# Substitutions in a minibinder against an EfeO-type cupredoxin-like protein

The target was the EfeO-type cupredoxin-like domain-containing protein from *Azospirillum*.

Target sequence: MSAAASPTLAGDDPSFIIEFNDGTMSPQRLEVPADTRFELRLVNKGRTPAEFESLPLRKEKVLAPESESFMVIKGLDPGEYPFFDDFHPEAPPAVLVAK

Starting binder sequence: EEYDLDDEEFDEDDYGVFRYNPNATRRLIRWQLNRSRRVLERAAREGVRLRRARRIYRELRRALQEEFDDYERYLRLIDEQNFLLNRFRRRRLQ

Co-folded model of the target and the binder:
């Protein structure tokens, strides 16, 4: 369950989890379905703010410390969509892979 | 200069929070005010109007001076403000 966010198949959009912890993001590579509406669950386990930010997705969500949030993604062409935490810009970016 | 973001309108229903810590949320509002002020000052120097983002800034500042329990609303305002500010900030990187 930790590295690959398994979709929740019971009744709602597929859901995938990204965890933030004071400058780290997990998983570093997250596979999602292409051309499909899905939910990202954004869990900030840290004591400082975090942010999901992806330039090719044109999406951003700031995450309060110790919070669980979500963002709906309305279908992606197949491809790779890097994302980063703008509160920790020196950290390596991660990638969302739509297949 | 207005943002013409075809197909990129902010949809607040696409964002939300499941769980939050009120004290940590107040700390986030303080961080958001500091970060957003710098972008708003830059936009003002460049003559770019960010009316909605400025209005949100004032509302967030007021929230810290009052005792409100509706932190979810302020988290949504932060989401909208960042949408607006990032369209200003990131256009120059494309």
């Amino acid at each position: 369950m930790s590295a690959a966010a398994s979709p929740t198949l019971a009744g709602d959009d597929p859901s995938f989890i990204i965890e933030f912890n004071d400058g780290t993001m997990s998983p570093q590579r997250l596979e999602v379905p292409a051309d499909t509406r899905f939910e990202l669950r954004l869990v900030n386990k840290g004591r400082t703010p975090a942010e999901f930010e992806s330039l090719p997705l044109r999406k951003e969500k700031v995450l309060a410390p110790e919070s669980e949030s979500f963002m709906v993604i309305k279908g992606l062409d197949p491809g790779e969509y890097p994302f980063f935490d703008d509160f920790h810009p020196e950290a390596p970016p991660a990638v969302l892979v739509a297949k | 200069e207005e943002y013409d973001l075809d197909d990129e309108e902010f949809d607040e229903d696409d964002y939300g929070v499941f769980r939050y810590n009120p004290n940590a949320t107040r700390r986030l509002i303080r961080w958001q005010l500091n970060r957003s002020r710098r972008v708003l000052e830059r936009a003002a120097r460049e003559g770019v109007r960010l009316r909605r983002a400025r209005r949100i800034y004032r509302e967030l500042r007021r929230a810290l001076q009052e005792e409100f329990d509706d932190y979810e609303r302020y988290l949504r305002l932060i989401d909208e403000q960042n949408f607006l500010l990032n369209r200003f900030r990131r256009r120059r990187l494309q």

All structures and effects on binding were computed rather than measured.

## Polar contacts of the helices

The first candidate, R87→Q in binder helix 3, was predicted to bind less well than the starting design. The arginine had formed a salt bridge with target E60 and packed against target R58, hydrogen-bonding to its backbone despite their like charges. Glutamine held no stable contact, and binder N86 and R90 lost their links to target E53.

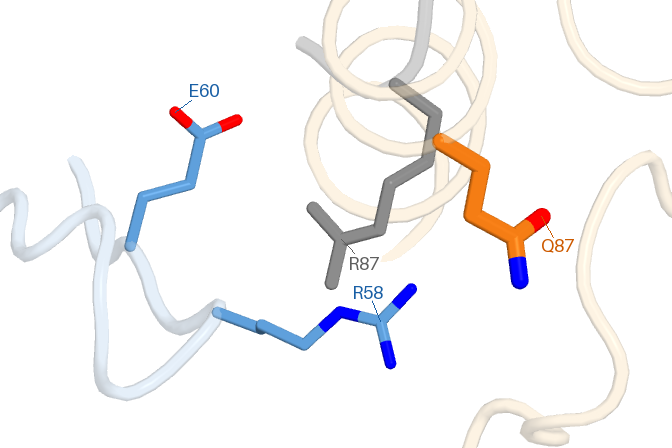
R87→Q beside target R58 and E60, with the old side chain gray, the new one orange and target residues blue. Only one of the repeated predictions is pictured each time, with dashes for its possible hydrogen bonds; the discussion ignores those that don't recur across predictions.

For the binder carrying R87→Y, modelled association was also disfavored. Tyrosine kept none of the arginine's contacts, and binder E8 lost its salt bridge to target R58. Aromatic bulk apparently could not replace a long, charged side chain.

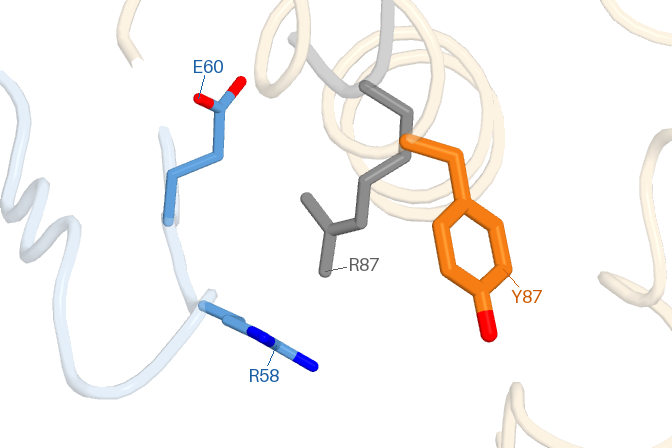
R87→Y with target R58 and E60.

R35→A, in helix 1, brought a large predicted loss, with no reliable placement of the binder. The arginine had bridged target E51 and D86 while resting against target F87. A methyl group offers neither that charge nor that reach, suggesting that an anchor had been removed.

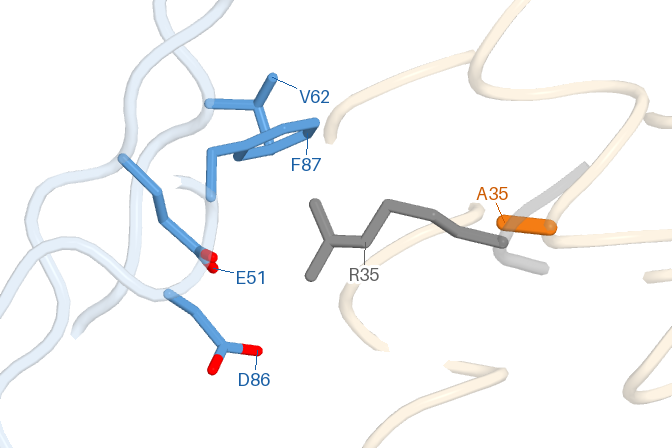
R35→A with target E51, V62, D86 and F87.

The N86→R candidate, altered in helix 3, was expected to associate less readily. Asparagine had hydrogen-bonded to target E53 and E60, whereas arginine only grazed target R58 and E60. New salt bridges formed elsewhere, but neighboring binder R87 lost its hold on the target, perhaps through crowding or repulsion.

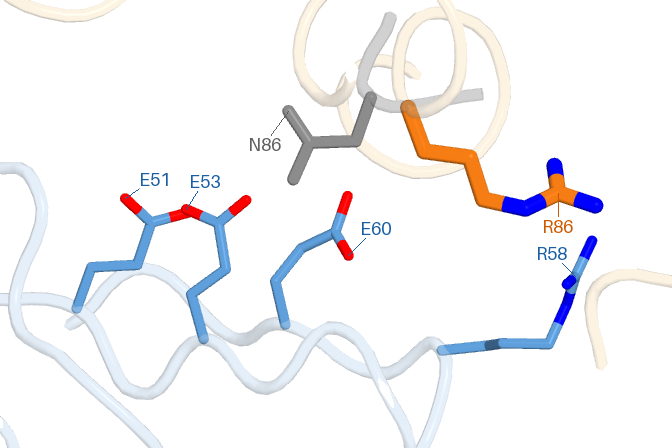
N86→R with target E51, E53, R58 and E60.

## The paired strand, its loop and the helices

With V17→M in strand 1, predicted interaction was strongly disfavored, and no dependable complex emerged. Valine had only brushed target E68, S69 and F70, so lost contacts did not explain the result. Its β-branched shape may have supported the binder's strand.

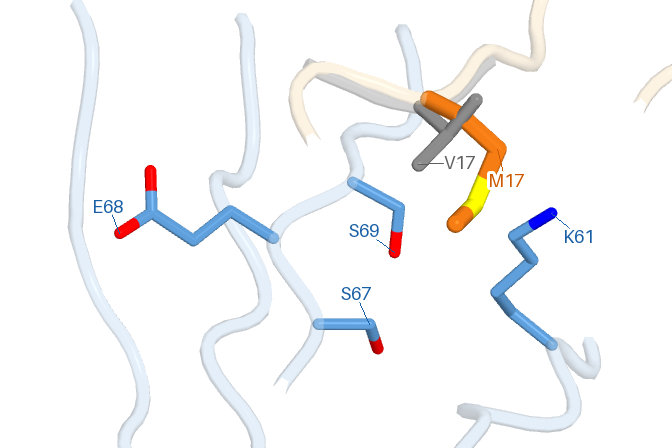
V17→M with target K61, S67, E68 and S69.

For R87→K, back in helix 3, computed association was weaker. Lysine retained the charge but made no lasting contact, and binder N86 and R90 again lost their links to target E53. With glutamine and tyrosine also unfavorable, the site appeared to need arginine's reach and hydrogen-bonding geometry.

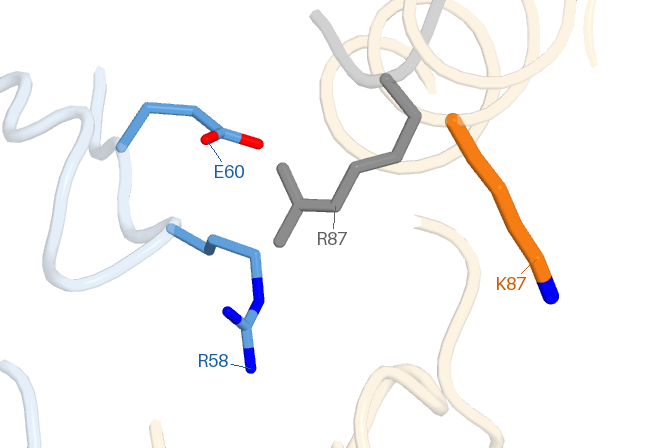
R87→K with target R58 and E60.

D14→E, in the loop before strand 1, gave a predicted gain, and this candidate became the working design. Glutamate preserved the backbone hydrogen bond to target V72 and the salt bridge to target K74, and added a bridge to target K59. Its extra methylene probably brought both lysines within reach, outweighing a hydrogen bond lost between binder N86 and target E53.

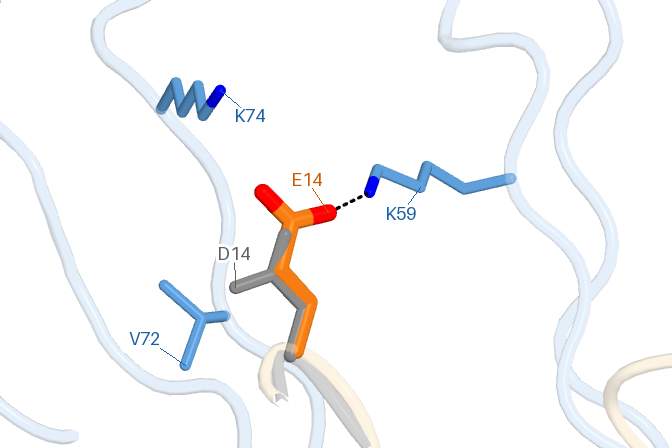
D14→E with target K59, V72 and K74.

The Q32→I candidate was predicted to associate far less readily than the working design and could not be placed with confidence. This helix 1 glutamine had made no persistent target contact, so the cause was unclear, although an effect on the binder's own fold was possible.

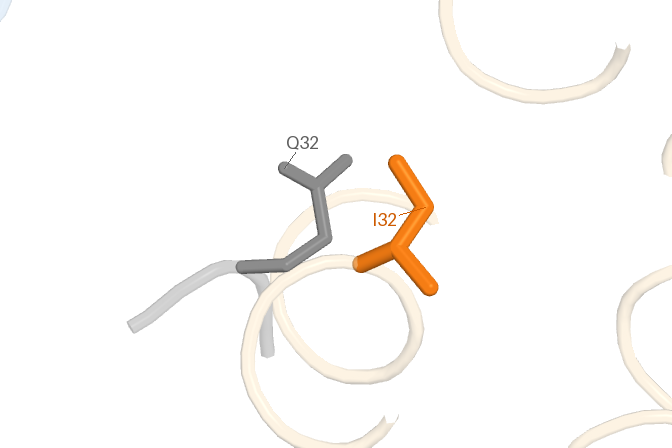
Q32→I, with no target residue near enough to draw.

With D79→P in helix 3, modelled interaction was heavily disfavored, leaving no reliable bound arrangement. Aspartate had packed against target K61 and paired with its charge. Proline removed that pairing and, lacking a backbone amide hydrogen, may also have distorted the helix.

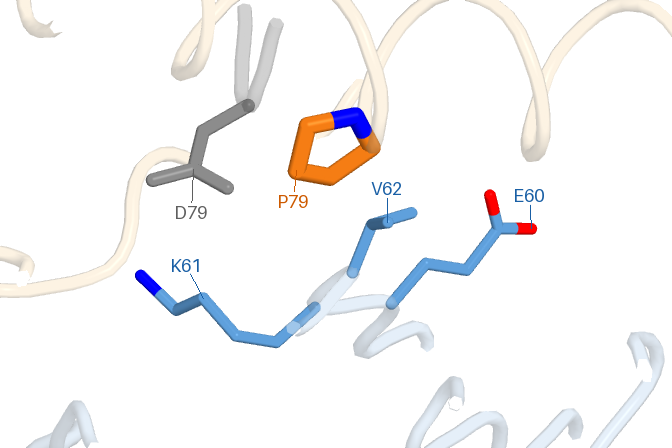
D79→P with target E60, K61 and V62.

## Strand aromatics and the surface around target P65

For the binder carrying F18→Y in strand 1, predicted association was favored, and the substitution was kept. Like phenylalanine, tyrosine lay against target R41, E68 and F70 and shared a backbone hydrogen bond with E68. Packing shifted from target S69 to E39, and a new hydrogen bond to E39 plausibly accounted for the benefit.

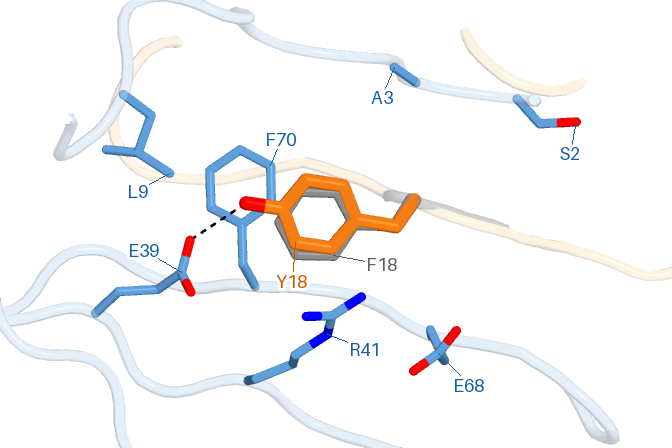
F18→Y among target residues including E39, R41, E68 and F70.

A24→G, in helix 1, made essentially no difference to computed binding and was not adopted. Alanine had rested on target P65, while glycine only skimmed target A64 and P65. Binder W31 gained packing against target F87, possibly compensating.

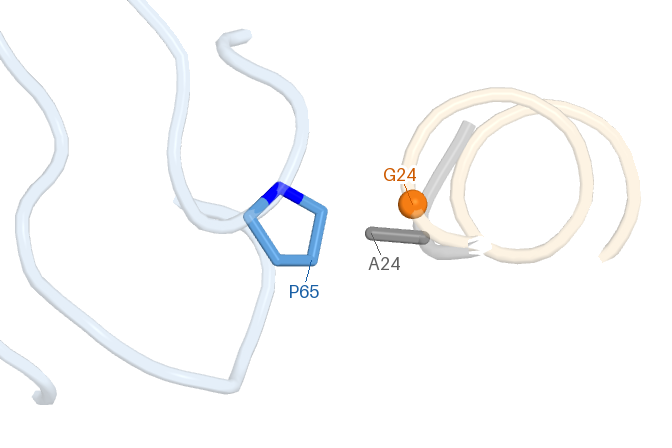
A24→G with target P65.

The Y15→W candidate, altered in strand 1, was expected to associate much less readily. Tyrosine had packed against target K61 and M71, and tryptophan extended this to target K59 and E60. Binder R89 gained a salt bridge to target E60, while binder E8 lost its bridge to target R58. These contacts did not explain so large a loss, though the bigger ring may have fitted poorly.

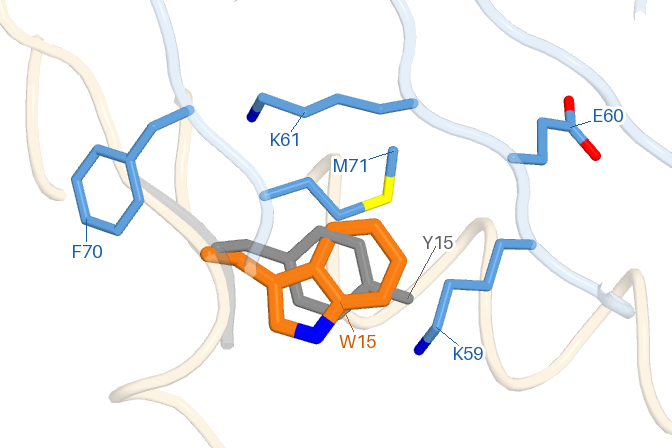
Y15→W with target K59, E60, K61, F70 and M71.

With A24→G in helix 1 and N82→A in helix 3 together, predicted interaction was favored, and both entered the working design. Glycine again loosened contact with target P65, and A82, like the asparagine, only lightly touched the region of target E60 and V62. Binder R27 gained packing on target P65 and a salt bridge to target E66, and binder W31 settled against target T48, although binder E14 lost packing on target V72. Because A24→G alone had been neutral, the benefit could have come from N82→A or from the combination.

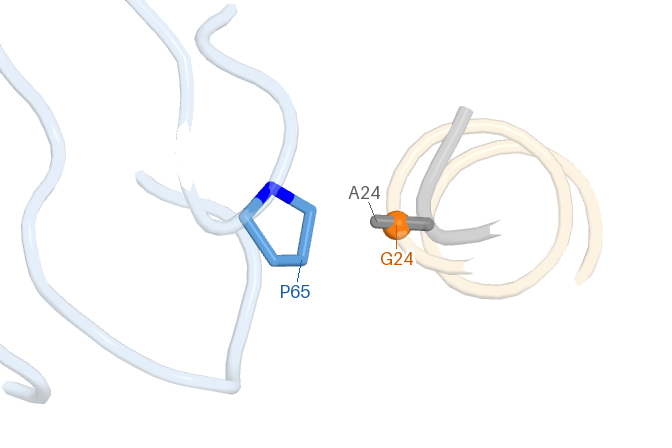
A24→G, from the double substitution, with target P65.

## Margins of the interface

For R19→F in strand 1, modelled association was on par with the working design, which was retained. The salt bridge to target E68 disappeared, but packing and the backbone hydrogen bond there persisted. New packing of binder F19 on target A3 and binder Y20 on target S2 may have offset the loss.

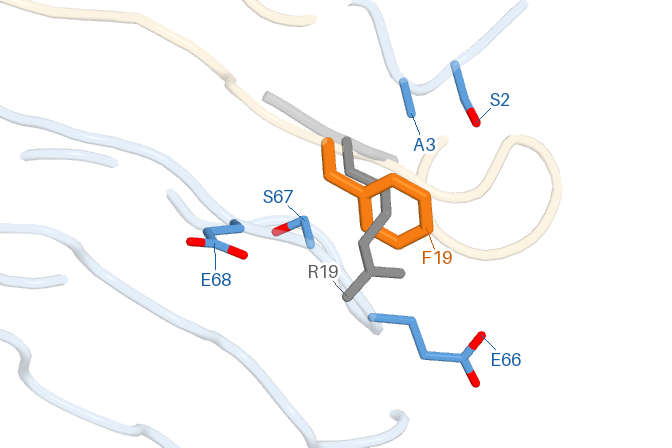
R19→F with target S2, A3, E66, S67 and E68.

R27→V in helix 1, combined with L93→A in the terminal loop, left predicted binding about the same, and neither was kept. Valine gave up arginine's bonds to target E66 and the target R47 backbone, but packed against target P49 as well as P65. Binder R90 gained packing on target F84, and binder position 93 had no stable contact in either form. Nonpolar gains may have balanced polar losses.

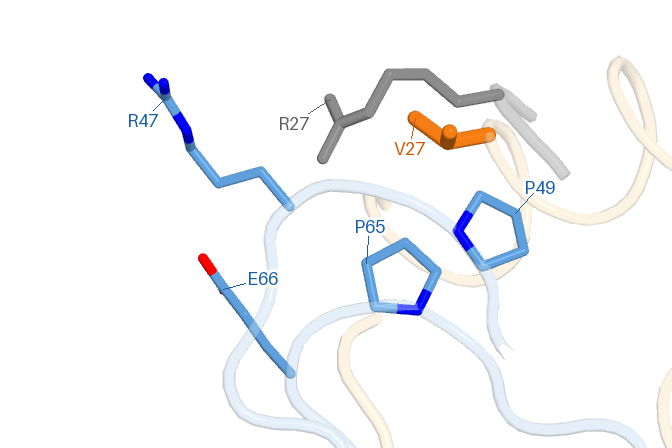
R27→V with target R47, P49, P65 and E66.

The I78→M candidate, altered in helix 3, was predicted to associate less readily and was set aside. Isoleucine had packed against target V62, which methionine scarcely touched. Binder R27 lost its salt bridge to target E66, although binder R19 gained a hydrogen bond to that residue's backbone. The compact, branched side chain probably fitted better.

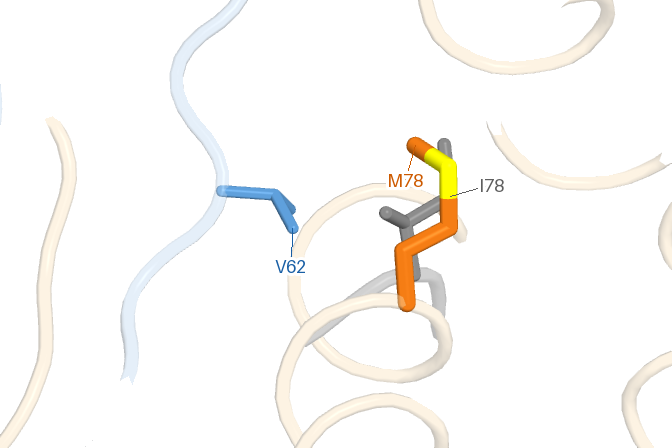
I78→M with target V62.

## What the target wants from a binder

The best design carried D14→E, F18→Y, A24→G and N82→A. It was predicted to bind far better than the start, with a confidently modelled interface.

Final binder sequence: EEYDLDDEEFDEDEYGVYRYNPNGTRRLIRWQLNRSRRVLERAAREGVRLRRARRIYRELRRALQEEFDDYERYLRLIDEQAFLLNRFRRRRLQ

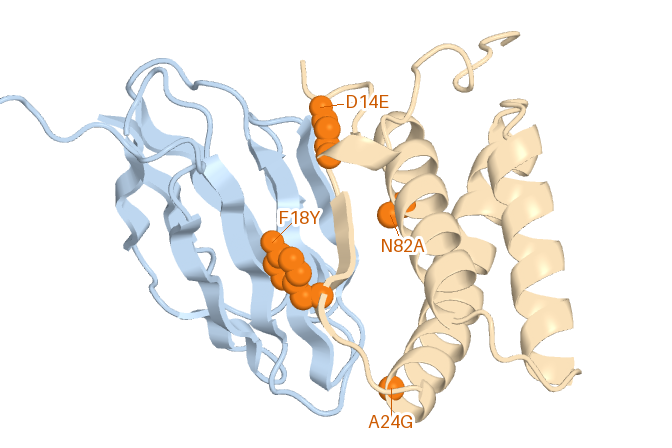
The final complex, with the target pale blue, the binder pale orange and side chains differing from the start as orange spheres.

The predictions favored a binder strand and loop whose backbone paired with target E68, F70 and V72. Along this segment, they preferred glutamate at binder position 14, within reach of target K59, tyrosine over tryptophan at 15, valine over methionine at 17, and tyrosine at 18 to bond with target E39.

On the binder's helices, they favored arginine at 35 and 87 facing acidic target residues, a short hydrogen-bonding asparagine at 86, aspartate at 79 opposite target K61, and isoleucine at 78 against target V62. Small residues at 24 and 82 were favorable together, while positions 19 and 27 tolerated the hydrophobic replacements tested.

The predictions argued against replacing the arginines at 35 and 87, enlarging position 15 or 86, and placing proline at 79 or isoleucine at 32. Conserving charge did not guarantee equal predicted binding, and sparse target contact did not make a position safe to change.